Engineer: The target is a DNA ligase from an unclassified Caudoviricetes virus, possibly just one domain: MNLFSIAKKKQTEEIVQDDNSRKIYELINRRRRQMLIHSIIYYRLDANIIDDTTFNVWGRELLDLQTKYPEISKMVPMYEAFKNWDATTGYDLPMTNNHDIEVAKMLIKYEEVKNEK

The starting nanobody, numbered sequentially like the target, is: QVQLVESGGGLVQAGGSLRLSCAASGFDSDDNLMWWYRQAPGKEREWVAAIFSDVGRTWYADSVKGRFTISRDNAKNTVYLQMNSLKPEDTAVYYCNVLDDVAGLGLNEYWGQGTQVTVSA

Structure prediction before any mutation:
């Protein structure tokens, strides 16, 4: 772990120490992951496990959170990919990470297992 | 605060066995996907086994099928990887990963620090 990584981790910990800021940080992170993973499911794997309304509601919430809390938003992972997020589509998101693709595949399998009963 | 702590790594001769543990705490939900990943020097991190906590189904990478078993103790919030018939190519740092709130599609993801497994010829 280099000195830059240590300093960034410490700054994030200082910003999100209060309960409300930590909840906002975690929600932005969750919504960014949701937008990315479901976009991979849709565009890369030709599947869909959530309806369009759910995707759009989460995407709009992400836009609103990033607009209202810009300093927290800068500290959350994937800031560069989402700094221009406009709540339209995930088509331009960075969908090439092998781990993210494997997560997407496993979520499809999870939905299949749930539906076997 | 979510924490994942791996343990059980070590040095073992080919053909031997090890049991890895990943103790998880701080989750708000009981529907999660738990994985074991490994990363050998100079290679990309790869998944080896996965378990869904709420339905108990398991999956394995082809390279470990029949030799590795993933299991979970829900009372302890702990996931295990039983590794049998170990080969030198199993040498890697093994990481626990948890994807939380899978039924709600929450996708909060957490990584452990890793535990070294070294299999000597």
């Amino acid at each position: 772990m280099n000195l830059f990584s240590i300093a960034k981790k410490k700054q994030t910990e200082e910003i999100v120490q209060d309960d409300n800021s930590r909840k906002i940080y975690e929600l932005i992170n969750r919504r960014r992951r949701q937008m990315l993973i479901h976009s991979i499911i849709y565009y890369r794997l030709d599947a869909n496990i959530i309806d369009d309304t759910t995707f759009n509601v989460w995407g709009r919430e992400l836009l609103d959170l990033q607009t209202k809390y810009p300093e927290i938003s800068k500290m959350v992972p994937m800031y560069e990919a989402f700094k221009n997020w406009d709540a339209t589509t995930g088509y331009d998101l960075p969908m090439t990470n092998n781990h993210d693709i494997e997560v997407a595949k496993m979520l499809i399998k999870y939905e299949e297992v749930k539906n076997e009963k | 605060q979510v924490q994942l702590v791996e343990s059980g790594g070590g040095l073992v001769q080919a053909g031997g066995s090890l049991r890895l543990s990943c103790a998880a705490s701080g989750f708000d939900s009981d529907d999660n996907l738990m994985w074991w990943y490994r990363q050998a020097p100079g290679k990309e991190r790869e998944w080896v086994a996965a378990i869904f906590s709420d339905v108990g189904r398991t999956w394995y990478a082809d390279s470990v099928k029949g030799r590795f078993t993933i299991s979970r103790d829900n009372a302890k919030n702990t996931v295990y990887l039983q590794m049998n018939s170990l080969k030198p190519e199993d040498t890697a740092v093994y990481y626990c990963n948890v994807l939380d709130d899978v039924a709600g599609l929450g996708l909060n993801e957490y990584w452990g620090q890793g535990t070294q497994v070294t299999v000597s010829a």

Analyst: All structures and binding effects here are predictions, not measurements, and may be mistaken.

Engineer: With L105->F/G106->N/N108->D in CDR3, would the binder hold the target more firmly?

Analyst: Yes, more firmly, as predicted. F105 keeps leucine's contacts and also reaches target W58 and E111, N106 settles against target R30, and D108 takes over the R30 salt bridge from binder D101. The larger ring and relocated charge may both help. This becomes the parent.

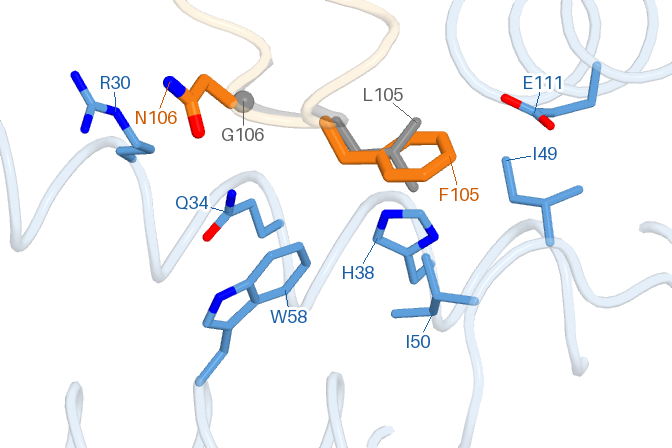
L105->F/G106->N near target R30, Q34 and W58, with old side chains gray, new ones orange and target residues blue. The close-ups each come from a single predicted structure, whose polar contacts are dashed; the text counts only contacts that most of the models share.

Engineer: Could L33->F/F105->Y boost affinity?

Analyst: No, it is predicted to reduce binding, so the parent stays. F33 in CDR1 adds target Y110, and Y105 hydrogen-bonds to target E111 but leaves H38. Binder F52 loses target M106, and D54 its hydrogen bond to Y110, perhaps outweighing the gains.

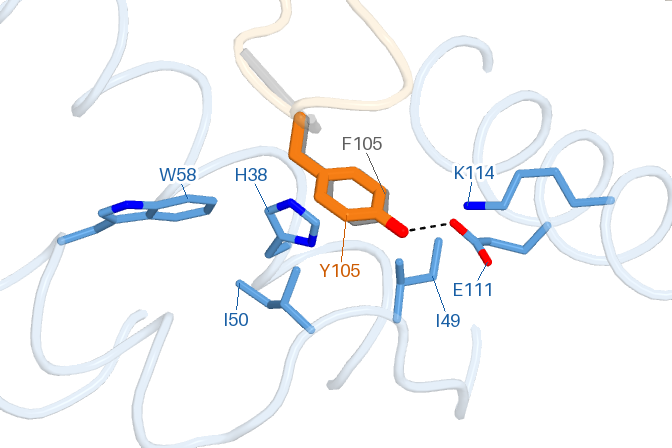
F105->Y beside target H38, W58 and E111.

Engineer: True or false: R57->M/Y110->K in the binder would favor binding.

Analyst: False; it is predicted to disfavor binding. M57 in CDR2 keeps target V113 and adds K109, while binder position 110 has no steady contact either way. The contacts don't explain the decline.

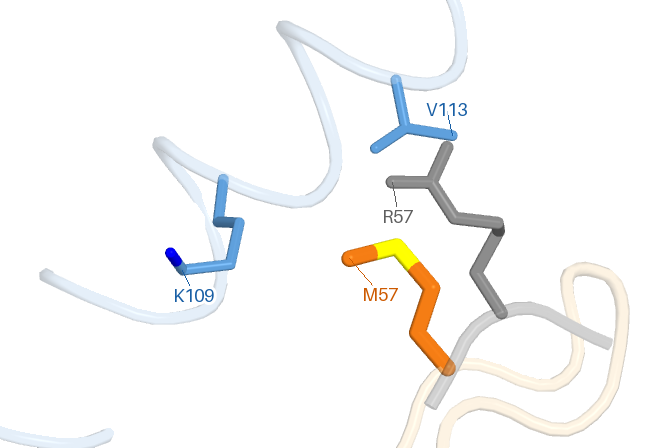
R57->M beside target K109 and V113.

Engineer: Will D31->S/V55->I let the binder engage more strongly?

Analyst: Yes, more strongly in the prediction, and both carry forward. S31 in CDR1 turns a glancing contact with target Y110 into a hydrogen bond. The larger I55 in CDR2 keeps target V113 and also reaches Y110, plausibly covering more nonpolar surface.

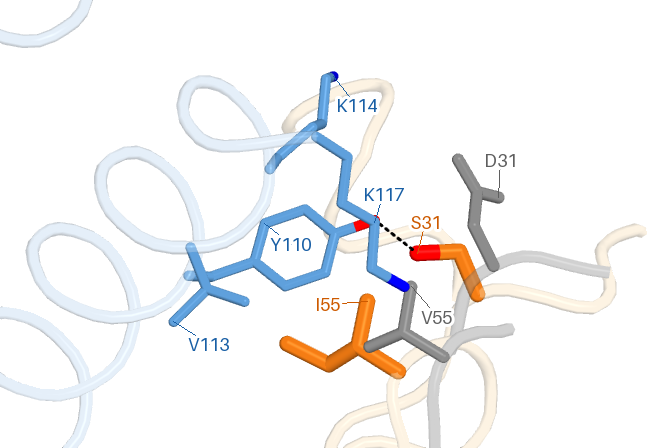
D31->S/V55->I near target Y110 and V113.

Engineer: Would D100->G/G104->N/E109->D in CDR3 give a firmer hold?

Analyst: Yes, the computed hold is firmer, making this the parent. Positions 100 and 104 have no steady contact before or after. The shorter D109 loses the salt bridge to target R33 but still touches it and hydrogen-bonds to H99. Binder N106 and L107 gain hydrogen bonds to target R30 and R33, while S31 loses its bond to Y110. The loop may sit better overall.

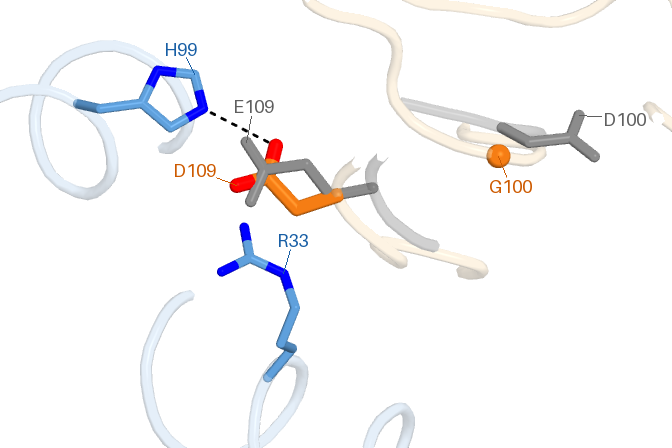
D100->G/E109->D with target R33 and H99.

Engineer: Could D54->F/N97->V/L107->D raise affinity?

Analyst: No, predicted binding falls sharply, and no reliable pose emerges. In the parent, D54 hydrogen-bonds to target Y110, N97 grazes H99, and binder L107 lies against target Q34, I37 and L107. Removing that bond and putting charge on a largely nonpolar patch are both plausible causes.

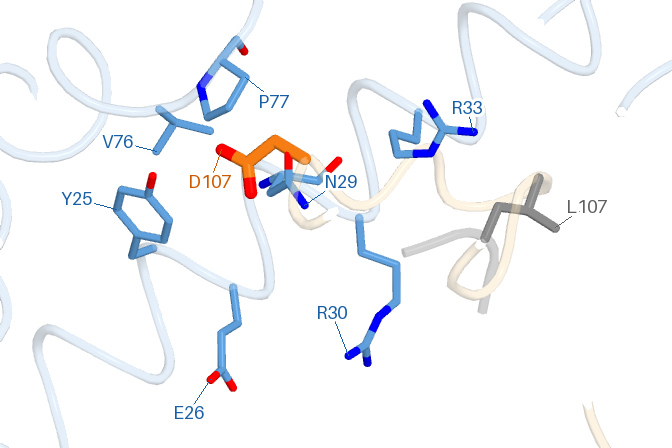
L107->D laid onto the parent's pose, with target N29, R30 and R33.

Engineer: True or false: V102->D/L107->K/D108->E would favor binding.

Analyst: False; it is expected to disfavor binding heavily. The pose shifts, and all three CDR3 positions lose steady contact: 102 with target L107 and Y110, 107 with the I37 patch, and 108 with R30. Charges probably suit the two nonpolar sites poorly.

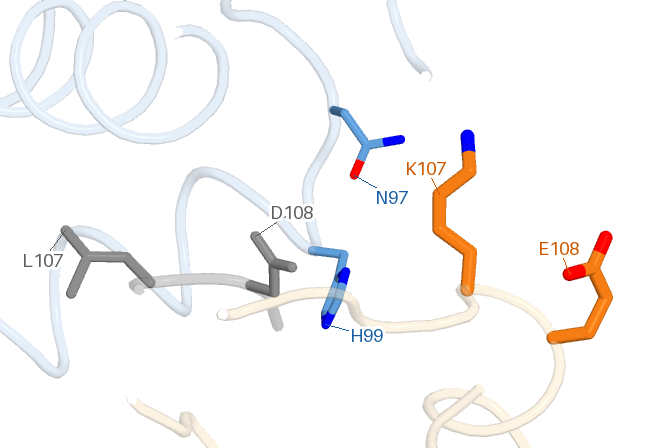
L107->K/D108->E with target N97 and H99, the parent overlaid on the candidate's pose.

Engineer: Will D30->S/L99->V strengthen engagement?

Analyst: Yes, modelled engagement is stronger, and both mutations join the parent. Position 30 in CDR1 has no steady contact either way, and V99 in CDR3 touches target V103 as leucine does, so the contacts leave the gain unexplained.

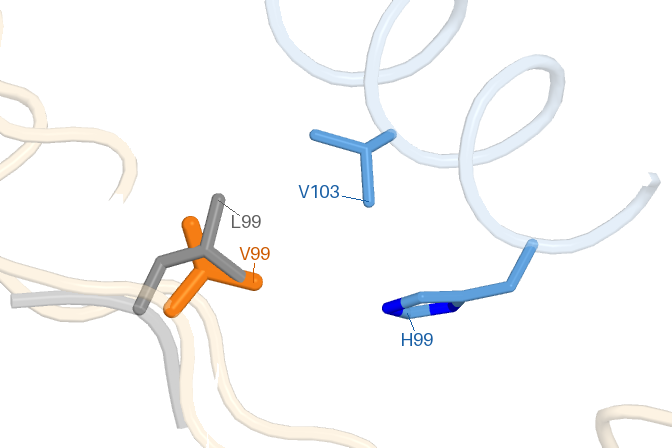
L99->V beside target H99 and V103.

Engineer: With S31->R/N97->P/F105->L, would the grip be firmer?

Analyst: No, less firm by prediction. R31 loses serine's faint contact with target Y110, P97 drops the hydrogen bond that the parent's N97 now makes to target H99, and L105 keeps target W58 but loses I50. Proline lacks a polar side chain and leucine is smaller than phenylalanine, so either could contribute.

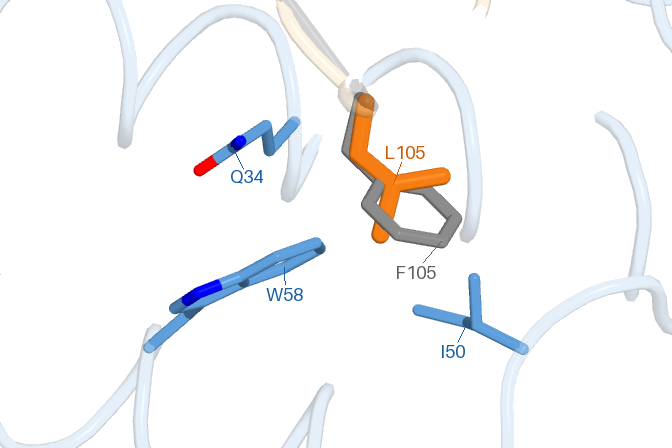
F105->L beside target Q34, I50 and W58.

Engineer: Could L33->Q/F52->Y/R57->K improve binding?

Analyst: No, modelled binding drops greatly. In CDR2, Y52 adds a hydrogen bond to the backbone of target M106, but K57 lets go of V113. Q33 loses target V103 and only brushes M106, suggesting that a polar amide replaces leucine poorly here.

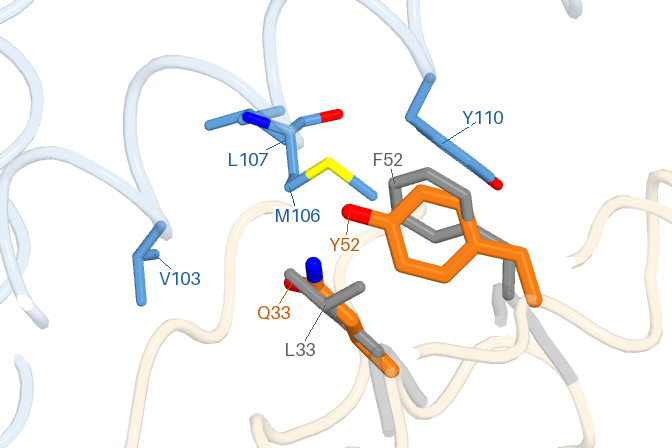
L33->Q/F52->Y near target V103, M106 and Y110.

Engineer: True or false: S31->L/V99->T would favor binding.

Analyst: False; predicted binding is far weaker. L31 finds no steady contact, and binder V102 loses target Y110. T99 still touches target V103, so its hydroxyl may be unwelcome on that nonpolar surface, though the contacts hardly explain so large a drop.

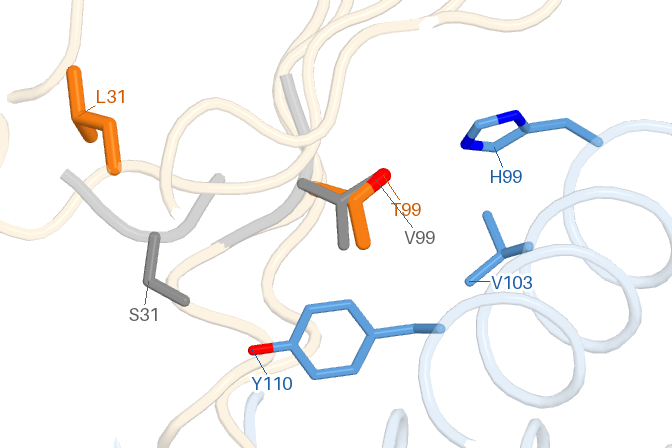
S31->L/V99->T with target H99, V103 and Y110.

Engineer: Will L33->F/F105->M/D109->L make the binder engage more strongly?

Analyst: No, much less strongly, as modelled. F33 adds target L107 and Y110, but M105 loses I50 and L109 cannot hydrogen-bond to H99. Binder W47 and I55 also lose target E102 and Y110, respectively. Extra bulk at 33 apparently doesn't compensate.

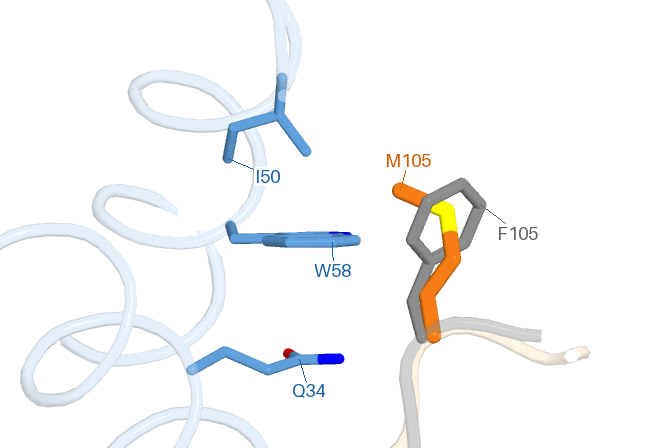
F105->M beside target Q34, I50 and W58.

Engineer: Would L107->Q/D109->H tighten the hold?

Analyst: No, the predicted hold is far looser. Q107 keeps leucine's side-chain neighbors but loses the backbone hydrogen bond to target R33. H109 retains aspartate's contacts without its negative charge. Polarity beside target I37 and a lost attraction to R33 are both possible costs.

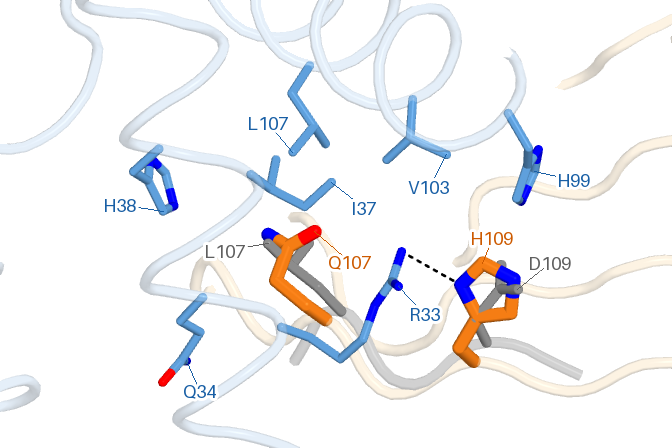
L107->Q/D109->H among target R33, I37, H99 and L107.

Engineer: Could L33->T/N106->H/D108->Y boost affinity?

Analyst: No, it is predicted to weaken binding severely. H106 hydrogen-bonds to target R30, but Y108 gives up the salt bridge there, and the smaller T33 loses target V103 and M106. One hydrogen bond seems too little to offset both.

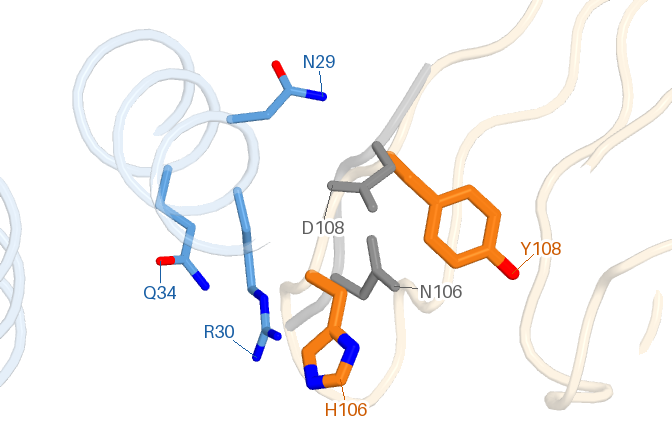
N106->H/D108->Y near target N29, R30 and Q34.

Engineer: True or false: W59->I/V99->W would favor binding.

Analyst: False; computed binding is much worse. I59 in CDR2 trades target M106 for V113, while W99 spreads from V103 onto M106 and L107. The pose shifts, and binder W35 loses target H99 and E102. The bulk at 99 may displace the binder.

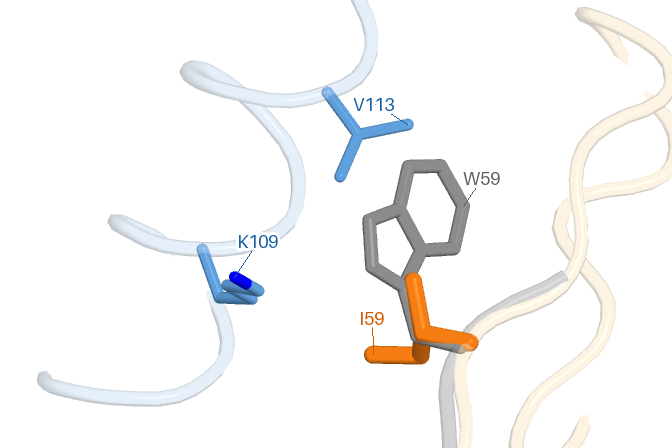
W59->I with target K109 and V113, the parent overlaid on the candidate's pose.

Engineer: Will L33->I/D54->G/D109->R give stronger engagement?

Analyst: No, it is expected to be far weaker. I33 loses target V103, and G54 the hydrogen bond to Y110. R109 forms a salt bridge with target D100, but loses the H99 hydrogen bond and brings positive charge close to R33, where repulsion is likely.

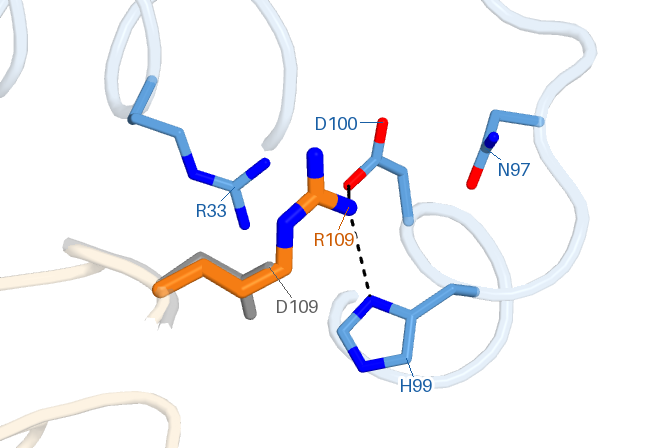
D109->R among target R33, H99 and D100.

Engineer: Which design comes out best overall?

Analyst: The parent completed by D30->S/L99->V, predicted to bind far better than the start, with a confidently modelled interface: QVQLVESGGGLVQAGGSLRLSCAASGFDSSSNLMWWYRQAPGKEREWVAAIFSDIGRTWYADSVKGRFTISRDNAKNTVYLQMNSLKPEDTAVYYCNVVGDVANFNLDDYWGQGTQVTVSA

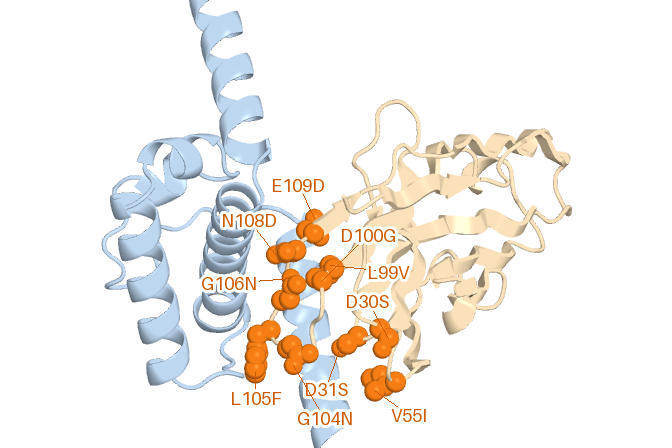
The final complex, target pale blue and binder pale orange, with side chains that differ from the start as orange spheres.

Engineer: What does this target want from a binder?

Analyst: The predictions favor nonpolar cover on the target helix bearing V103, M106, Y110 and V113, supplied by binder L33, W35, F52, I55, W59, V99 and V102. They also favor phenylalanine at 105 against target I50 and W58, and leucine at 107 against target I37 and L107.

The preferred polar partners are binder D108 for target R30, D109 beside R33 and H99, Y37 and N97 for H99, and D54 for Y110.

The predictions argue against charged or polar side chains at binder 33, 102 and 107, added bulk at 33 or 99, and giving up the acids at 108 and 109. Because the mutations come in groups, each preference is an inference, and extra contacts alone don't ensure better predicted binding.